Q: The target is a bacterial reactive intermediate/imine deaminase, with this sequence: MPASKKVPAPKGPYSPWVKAAGFIYVSGQGPVNPETGEVFLGDIAGQTRMTLDNIEAVLEDAGAHLSDVIKTTVFLTDIKNFGAMNEVYAGRFGAIRPARTTVQAAALPLGIAVEIDAVAVDPKAGRKITRLGDE

The starting binder is a nanobody: EVQLVESGGGVVQPGGSLRLSCAASGFTFSDYIMYWYRQAAGIERELIARISDEGIPSYVDSVKGRFTISRDNSENTMYLQMNSLRAEDTGLYYCAAEDADRGFHPVPDYWGQGTLVTVSS

Structure prediction before any mutation:
């Protein structure tokens, strides 16, 4: 795999992204500063912002962009944080509108409150993204 | 057998300081991420600070700037320096350990028994 720039180094048996069958699967990202390794354990808006920055960085390393994302899964340790998470998410994905699941998890690694994964279409696969309202 | 033993808890007045220690045994300390959690009466245990196997600290907002986490790998010990203590810092303080190489651990692998901190006038 090509060396990732500005993404957190994986610390386990997983890849930051995998391409198969015209899709890019992005491993769950959290609010980890990719340059220092510090985990941001502050407010939900800040955790969400850094998490989405990391997803974008992983996608760019794989040759894609946020506009190629078709599915996200949002994990929260407390579902009451949905509004604060969603405000930040909407600023990044509001025009893109991927399919989304949001759930409360009993725990997340590193003590974080937000984790997000994504699936994107590989832009080099030449596949068209269609969503409701494009017809 | 893995053991994590906290010490240094006690009674202190608001604005005071305490230093907690967590002595570890039974695993390769330098391979582990170390955590401090606290539990106040009637609420769930909450993470307050972590320090990576490489020594990089992270803090929740409520303690940032007041608490300092550190580790001494030669002594297999983690510390928490707590300054400017407030009544809401009262609780049972636990150390915890997570193997840095296992990834996606939703909870730490090992827990200590806790040391009590009481902040009261």
């Amino acid at each position: 795999m090509p060396a990732s720039k500005k993404v957190p180094a994986p610390k386990g048996p997983y890849s930051p992204w995998v391409k198969a069958a015209g899709f890019i699967y992005v491993s769950g990202q959290g609010p980890v500063n990719p340059e220092t390794g510090e985990v941001f354990l502050g407010d939900i808006a800040g955790q969400t912002r850094m998490t989405l920055d990391n997803i974008e960085a992983v996608l760019e390393d794989a040759g894609a962009h946020l506009s190629d994302v078709i599915k996200t899964t949002v994990f929260l340790t407390d579902i009451k944080n949905f509004g604060a998470m969603n405000e930040v998410y909407a600023g990044r994905f509001g025009a893109i509108r991927p399919a989304r699941t949001t759930v409360q998890a009993a725990a997340l690694p590193l003590g974080i409150a937000v984790e997000i994964d994504a699936v994107a279409v590989d832009p080099k696969a030449g596949r068209k993204i269609t969503r409701l309202g494009d017809e | 057998e893995v053991q994590l033993v906290e010490s240094g808890g006690g009674v202190v007045q608001p604005g005071g300081s305490l230093r907690l220690s967590c002595a570890a045994s039974g695993f390769t300390f330098s391979d582990y991420i170390m955590y401090w959690y606290r539990q106040a009466a009637g609420i769930e245990r909450e993470l307050i600070a972590r320090i990576s196997d490489e020594g990089i600290p992270s803090y929740v907002d409520s303690v940032k700037g007041r608490f300092t986490i550190s580790r001494d790998n030669s002594e297999n010990t983690m510390y928490l320096q707590m300054n400017s203590l407030r009544a809401e810092d009262t609780g049972l303080y636990y150390c915890a350990a997570e193997d840095a190489d296992r990834g996606f651990h939703p909870v730490p692998d090992y827990w200590g028994q806790g040391t009590l901190v009481t902040v009261s006038s």

How does it sit on the target?

A: It rests against the target's loops. Numbered sequentially, not by an antibody scheme, its CDR2 places R50 against target V39, L41 and L110, and I56 against target G37 and E38. Binder S58 touches V39 and L41 and hydrogen-bonds to the V39 backbone. From the framework, L47 meets target L41 and G111, V60 meets L41, and D61 meets G42. In CDR3, P106 leans on target A107. All structures and outcomes here are computed, not measured.

Q: What does Y35F do in the binder's CDR1?

A: Predicted affinity falls sharply. Y35 only grazes target L110, yet without its hydroxyl the nanobody cannot be placed reliably. So faint a contact does not explain the loss. The starting design stays the baseline, the best so far, on which each mutant is built.

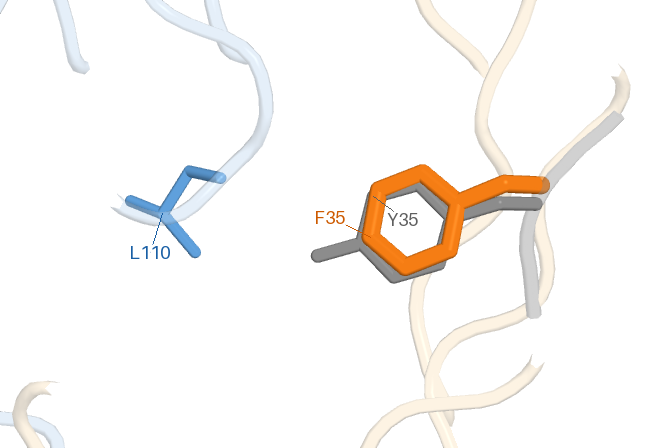
Y35F beside target L110, with the old side chain gray, the new one orange and the target blue. Dashes in these pictures mark polar contacts in a single prediction; only those that persist from model to model count as bonds in the text.

Q: How about Y35I with S58V?

A: This mutant is predicted to bind much worse, and its pose is uncertain. Valine lacks the hydroxyl with which serine can bond to the backbone of target V39. That is a plausible cost, but Y35I could contribute too.

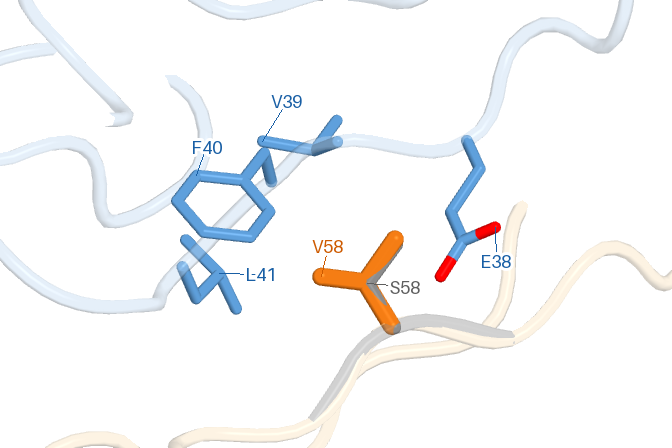
S58V laid onto the baseline pose, near target E38, V39, F40 and L41.

Q: And G103E with P106E, in CDR3?

A: Computed binding goes far down, with no dependable pose. Binder G103 brushes target K11 and G12, while P106 rests on A107. Glutamate may suit that small nonpolar neighbor poorly, and replacing glycine and proline could also reshape CDR3.

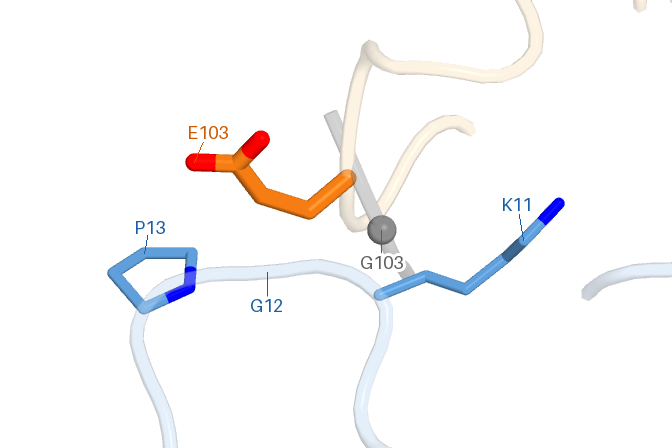
G103E near target K11, G12 and P13.

Q: What happens with S58R and P106M?

A: Predicted affinity is much lower, and the new contacts are uncertain. Arginine may be too long for the spot where serine meets the backbone of target V39, while methionine replaces a rigid ring against target A107. Their effects cannot be separated.

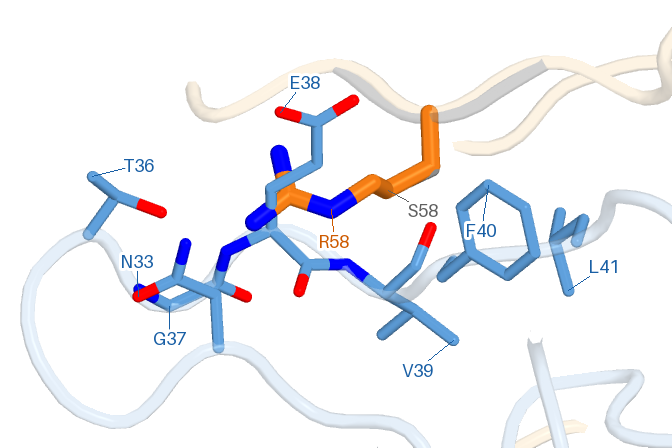
S58R laid onto the baseline pose, with target N33 and T36 through L41.

Q: What about I56G, R102K and F104I together?

A: Predicted affinity drops steeply, leaving no clear placement. Glycine removes the side chain lying against target G37 and E38, a possible cause. Binder F104 only skims target P109 and E115, and R102 has no consistent partner, though neither mutation can be cleared.

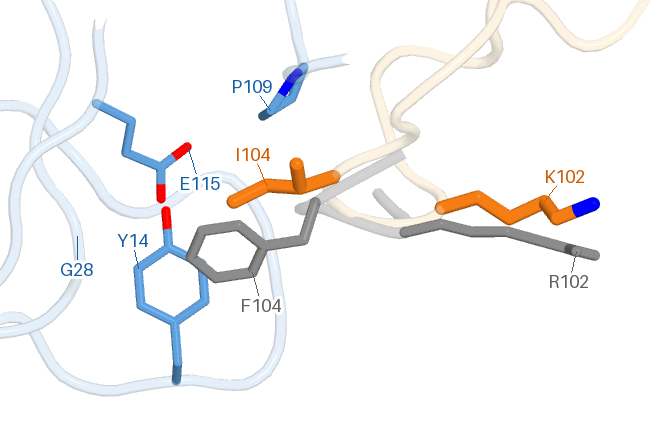
F104I and R102K, with target Y14, G28, P109 and E115.

Q: And R50E alone?

A: It is predicted to bind far worse, without a trustworthy pose. Binder R50 lies among target V39, L41 and L110, all hydrophobic. Arginine's long hydrocarbon stem probably serves there, whereas the shorter glutamate would bring its charge closer to the patch.

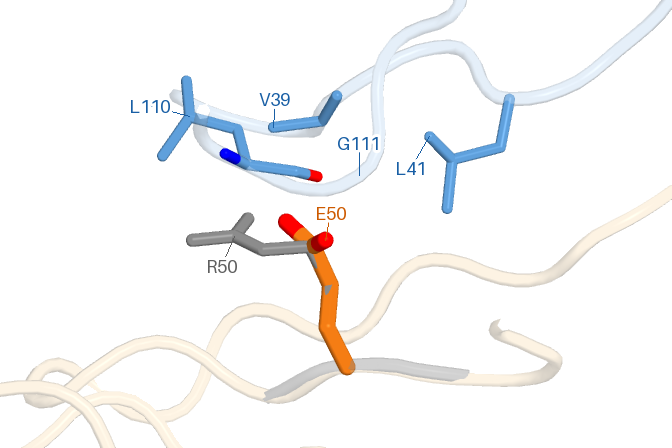
R50E laid onto the baseline pose, near target V39, L41, L110 and G111.

Q: What do D101Y and R102K do?

A: Predicted affinity rises, and this mutant becomes the baseline. Binder D101 lightly touches target K11 and G12, and the tyrosine lightly touches only K11. Neither residue at 102 holds a steady contact, so the contacts leave the gain unexplained.

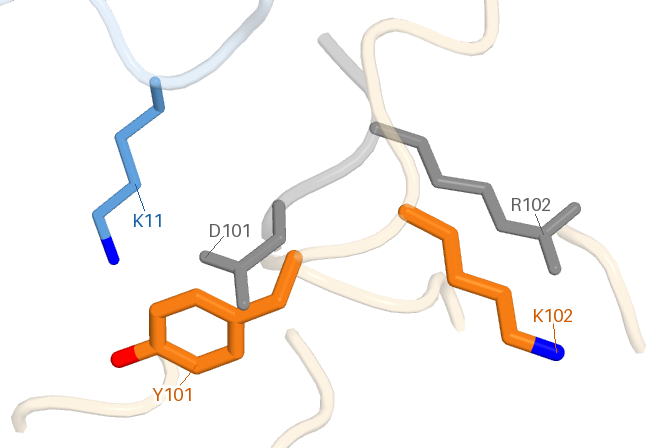
D101Y and R102K near target K11.

Q: How do Y35W, S58K and A100D fare?

A: Computed binding goes down a long way, and no reliable pose emerges. Binder Y35 and A100 merely graze target L110 and K11, respectively. Losing the small S58 and its bond to target V39 is again a suspect, alongside tryptophan's bulk and aspartate's charge.

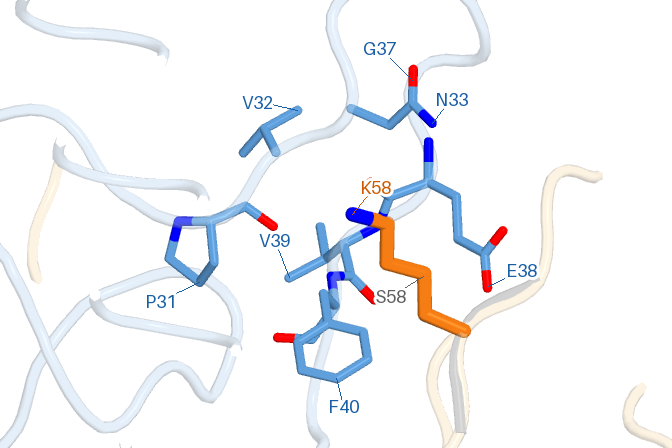
S58K laid onto the baseline pose, with target P31 through N33 and G37 through F40.

Q: What of Y35M, R50L and P106A?

A: The mutant is predicted to bind better, and all three mutations join the baseline. Binder L50 keeps arginine's contacts with target V39 and L110, though not L41, and A106 still meets target A107. M35 has no steady partner, and a salt bridge from binder K64 to target E38 disappears. Leucine plausibly suits the hydrophobic patch better than arginine, but no mutation is isolated here.

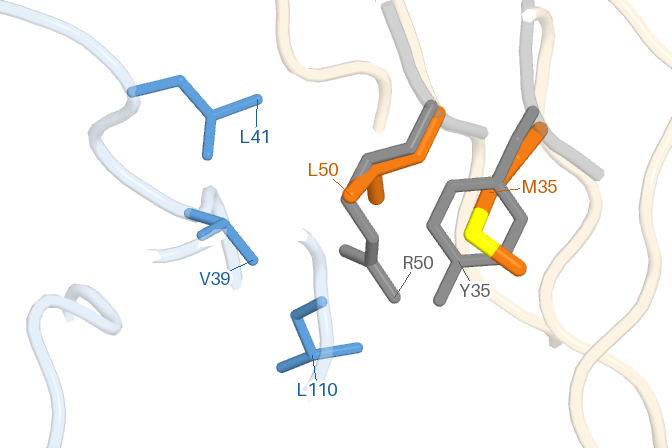
R50L and Y35M beside target V39, L41 and L110.

Q: And E98L, Y101H and F104G?

A: Predicted affinity is about the same, so the baseline stands. Binder 104 loses its packing against target P109. Of the faint contacts, binder 98 keeps L110 but not P109, and 101 keeps K11 but not G12. Elsewhere, binder M35 gains target L110, the K64 salt bridge returns, and I56 leaves target G37. These shifts may cancel.

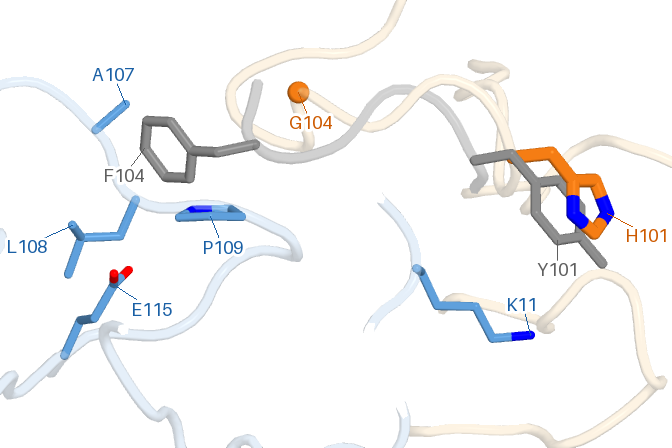
F104G and Y101H, with target K11, A107, L108, P109 and E115.

Q: What if L50R and Y101D restore those starting residues?

A: Predicted affinity falls heavily, and the pose becomes uncertain. Charges replace the leucine against target V39 and L110 and the tyrosine near target K11 and G12. The starting design accommodates both charged residues, so their effect may depend on the rest of the binder.

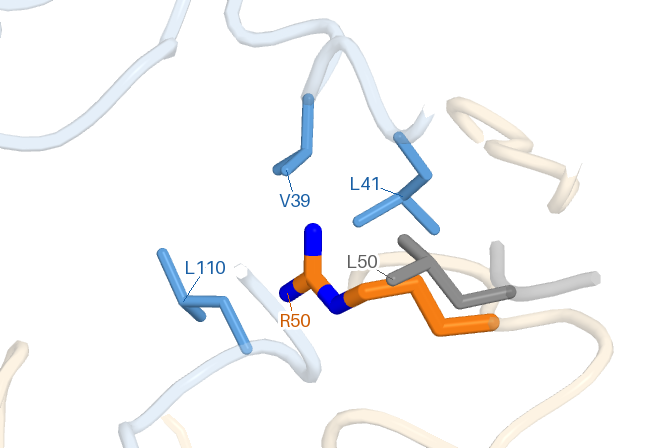
L50R beside target V39, L41 and L110.

Q: What does P108V do in CDR3?

A: Computed binding goes up, making this the baseline. Neither proline nor valine here touches the target consistently. However, binder M35 now rests on target L110, L50 reaches target L41, and E98 hydrogen-bonds to the L110 backbone. Removing proline's constraint may let CDR3 and its neighbors settle closer.

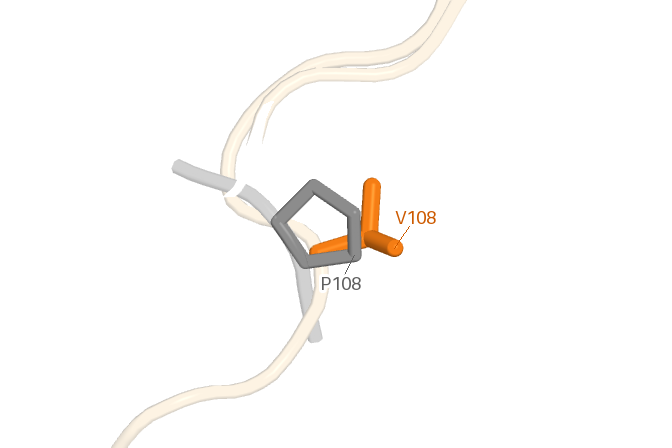
P108V, with no target residue near enough to show.

Q: How about L50M, D53Q and S58G, all in CDR2?

A: Predicted affinity is far lower, with no convincing placement. In the baseline, binder L50 contacts target V39, L41 and L110, D53 forms a salt bridge with target K11, and S58 bonds to the V39 backbone. Methionine stays hydrophobic but changes shape, glutamine removes the charge, and glycine removes the hydroxyl. Any could matter.

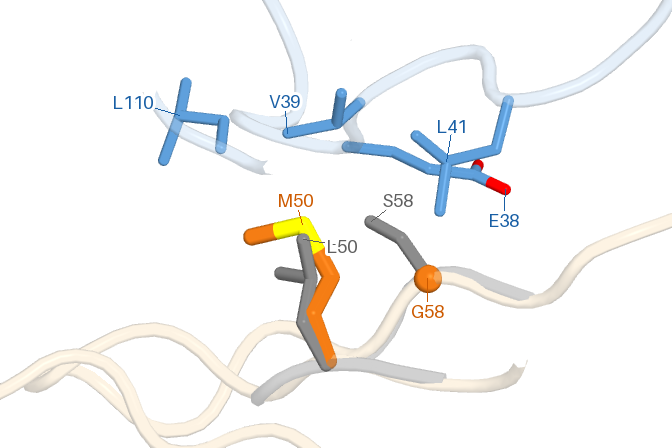
L50M and S58G laid onto the baseline pose, near target E38, V39, L41 and L110.

Q: And L50Y with Y101D?

A: This mutant is predicted to bind much worse. Binder Y50 keeps leucine's partners and adds a hydrogen bond to the target L110 backbone, and the K64 salt bridge returns. But binder M35 loses L110, and L47 loses target L41 and G111, suggesting that the larger ring displaces its neighbors. Meanwhile, Y101's packing on target K11 gives way to aspartate's faint contacts with K11, G12 and P13. Either mutation could be responsible.

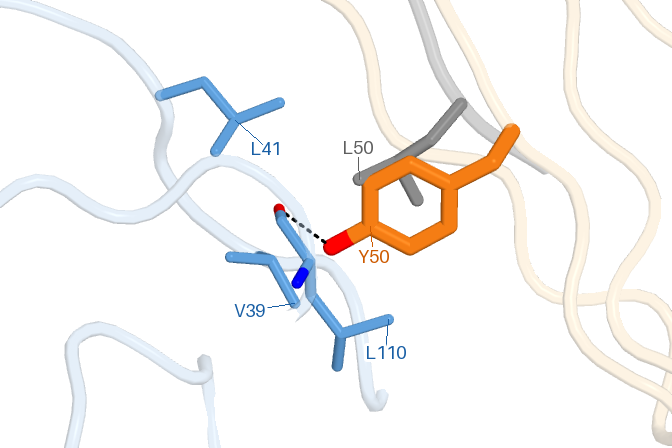
L50Y beside target V39, L41 and L110.

Q: What happens with P57G and D99E?

A: Predicted affinity falls. Binder 57, in CDR2, brushes target E38 either way, and 99, in CDR3, has no steady contact. Yet binder Y101 loses its packing on target K11, as does A106 on target P109. The effect looks indirect, perhaps through glycine loosening CDR2.

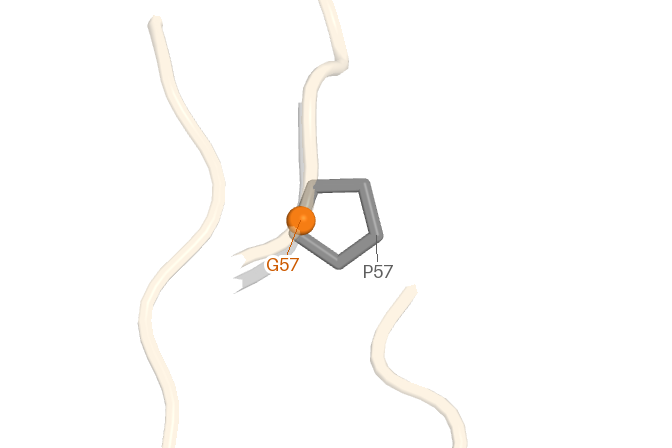
P57G, with no target residue close enough to draw.

Q: And D99E with F104R?

A: Predicted affinity is higher, and both mutations enter the baseline. Neither position contacts the target steadily, before or after. Instead, binder Y101 gains target G12 and P13, and K102 forms a backbone-to-backbone hydrogen bond with target K11, suggesting that CDR3 shifts. Binder D53 loses its salt bridge to K11, and A106 its contact with target P109. Since D99E also appears in the previous mutant, it cannot simply take the credit.

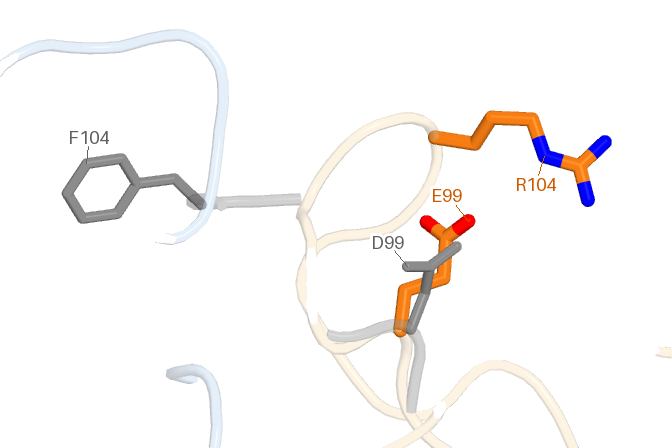
F104R and D99E, with the old binder laid onto the new pose and no target residue within drawing range.

Q: Which design is best overall?

A: This baseline, which is predicted to bind far better than the start and has a confidently modelled interface. It carries Y35M, R50L, D99E, D101Y, R102K, F104R, P106A and P108V.

Its sequence is: EVQLVESGGGVVQPGGSLRLSCAASGFTFSDYIMMWYRQAAGIERELIALISDEGIPSYVDSVKGRFTISRDNSENTMYLQMNSLRAEDTGLYYCAAEEAYKGRHAVVDYWGQGTLVTVSS

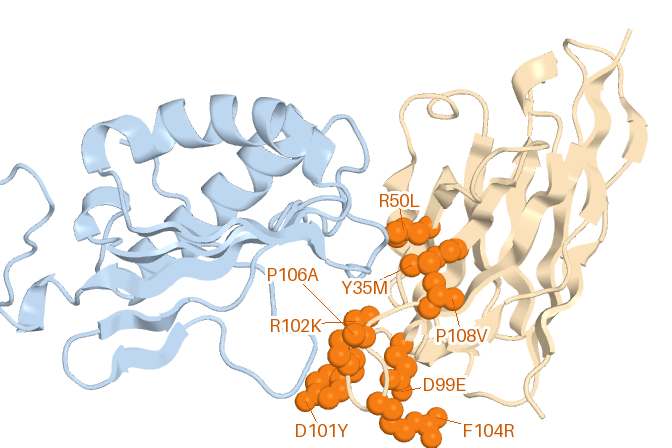
The final complex, with the target pale blue, the binder pale orange and the changed side chains as orange spheres.

Q: So what does this target want from a binder?

A: The predictions favor medium-sized hydrophobic side chains around target L41 and L110, supplied by binder M35, L47, L50 and V60. Beside them, binder I56 covers target E38, and the small, polar S58 bonds to the target V39 backbone.

In CDR3, they favor nonpolar V107 against target A107 and L108, and E98 against P109 with a hydrogen bond to the L110 backbone. Binder Y101 lays its aromatic side chain along target K11, G12 and P13 and bonds to the G12 backbone. Target K11 is also held by the backbone of binder K102 and a salt bridge from acidic E54. Away from the contacts, valine is preferred to proline at binder 108.

The predictions argue against glutamate at binder 50 and, in the starting design, phenylalanine at 35. They also discourage replacing S58, stripping I56, placing tyrosine at 50 or returning aspartate to 101, though those warnings come only from combined mutations.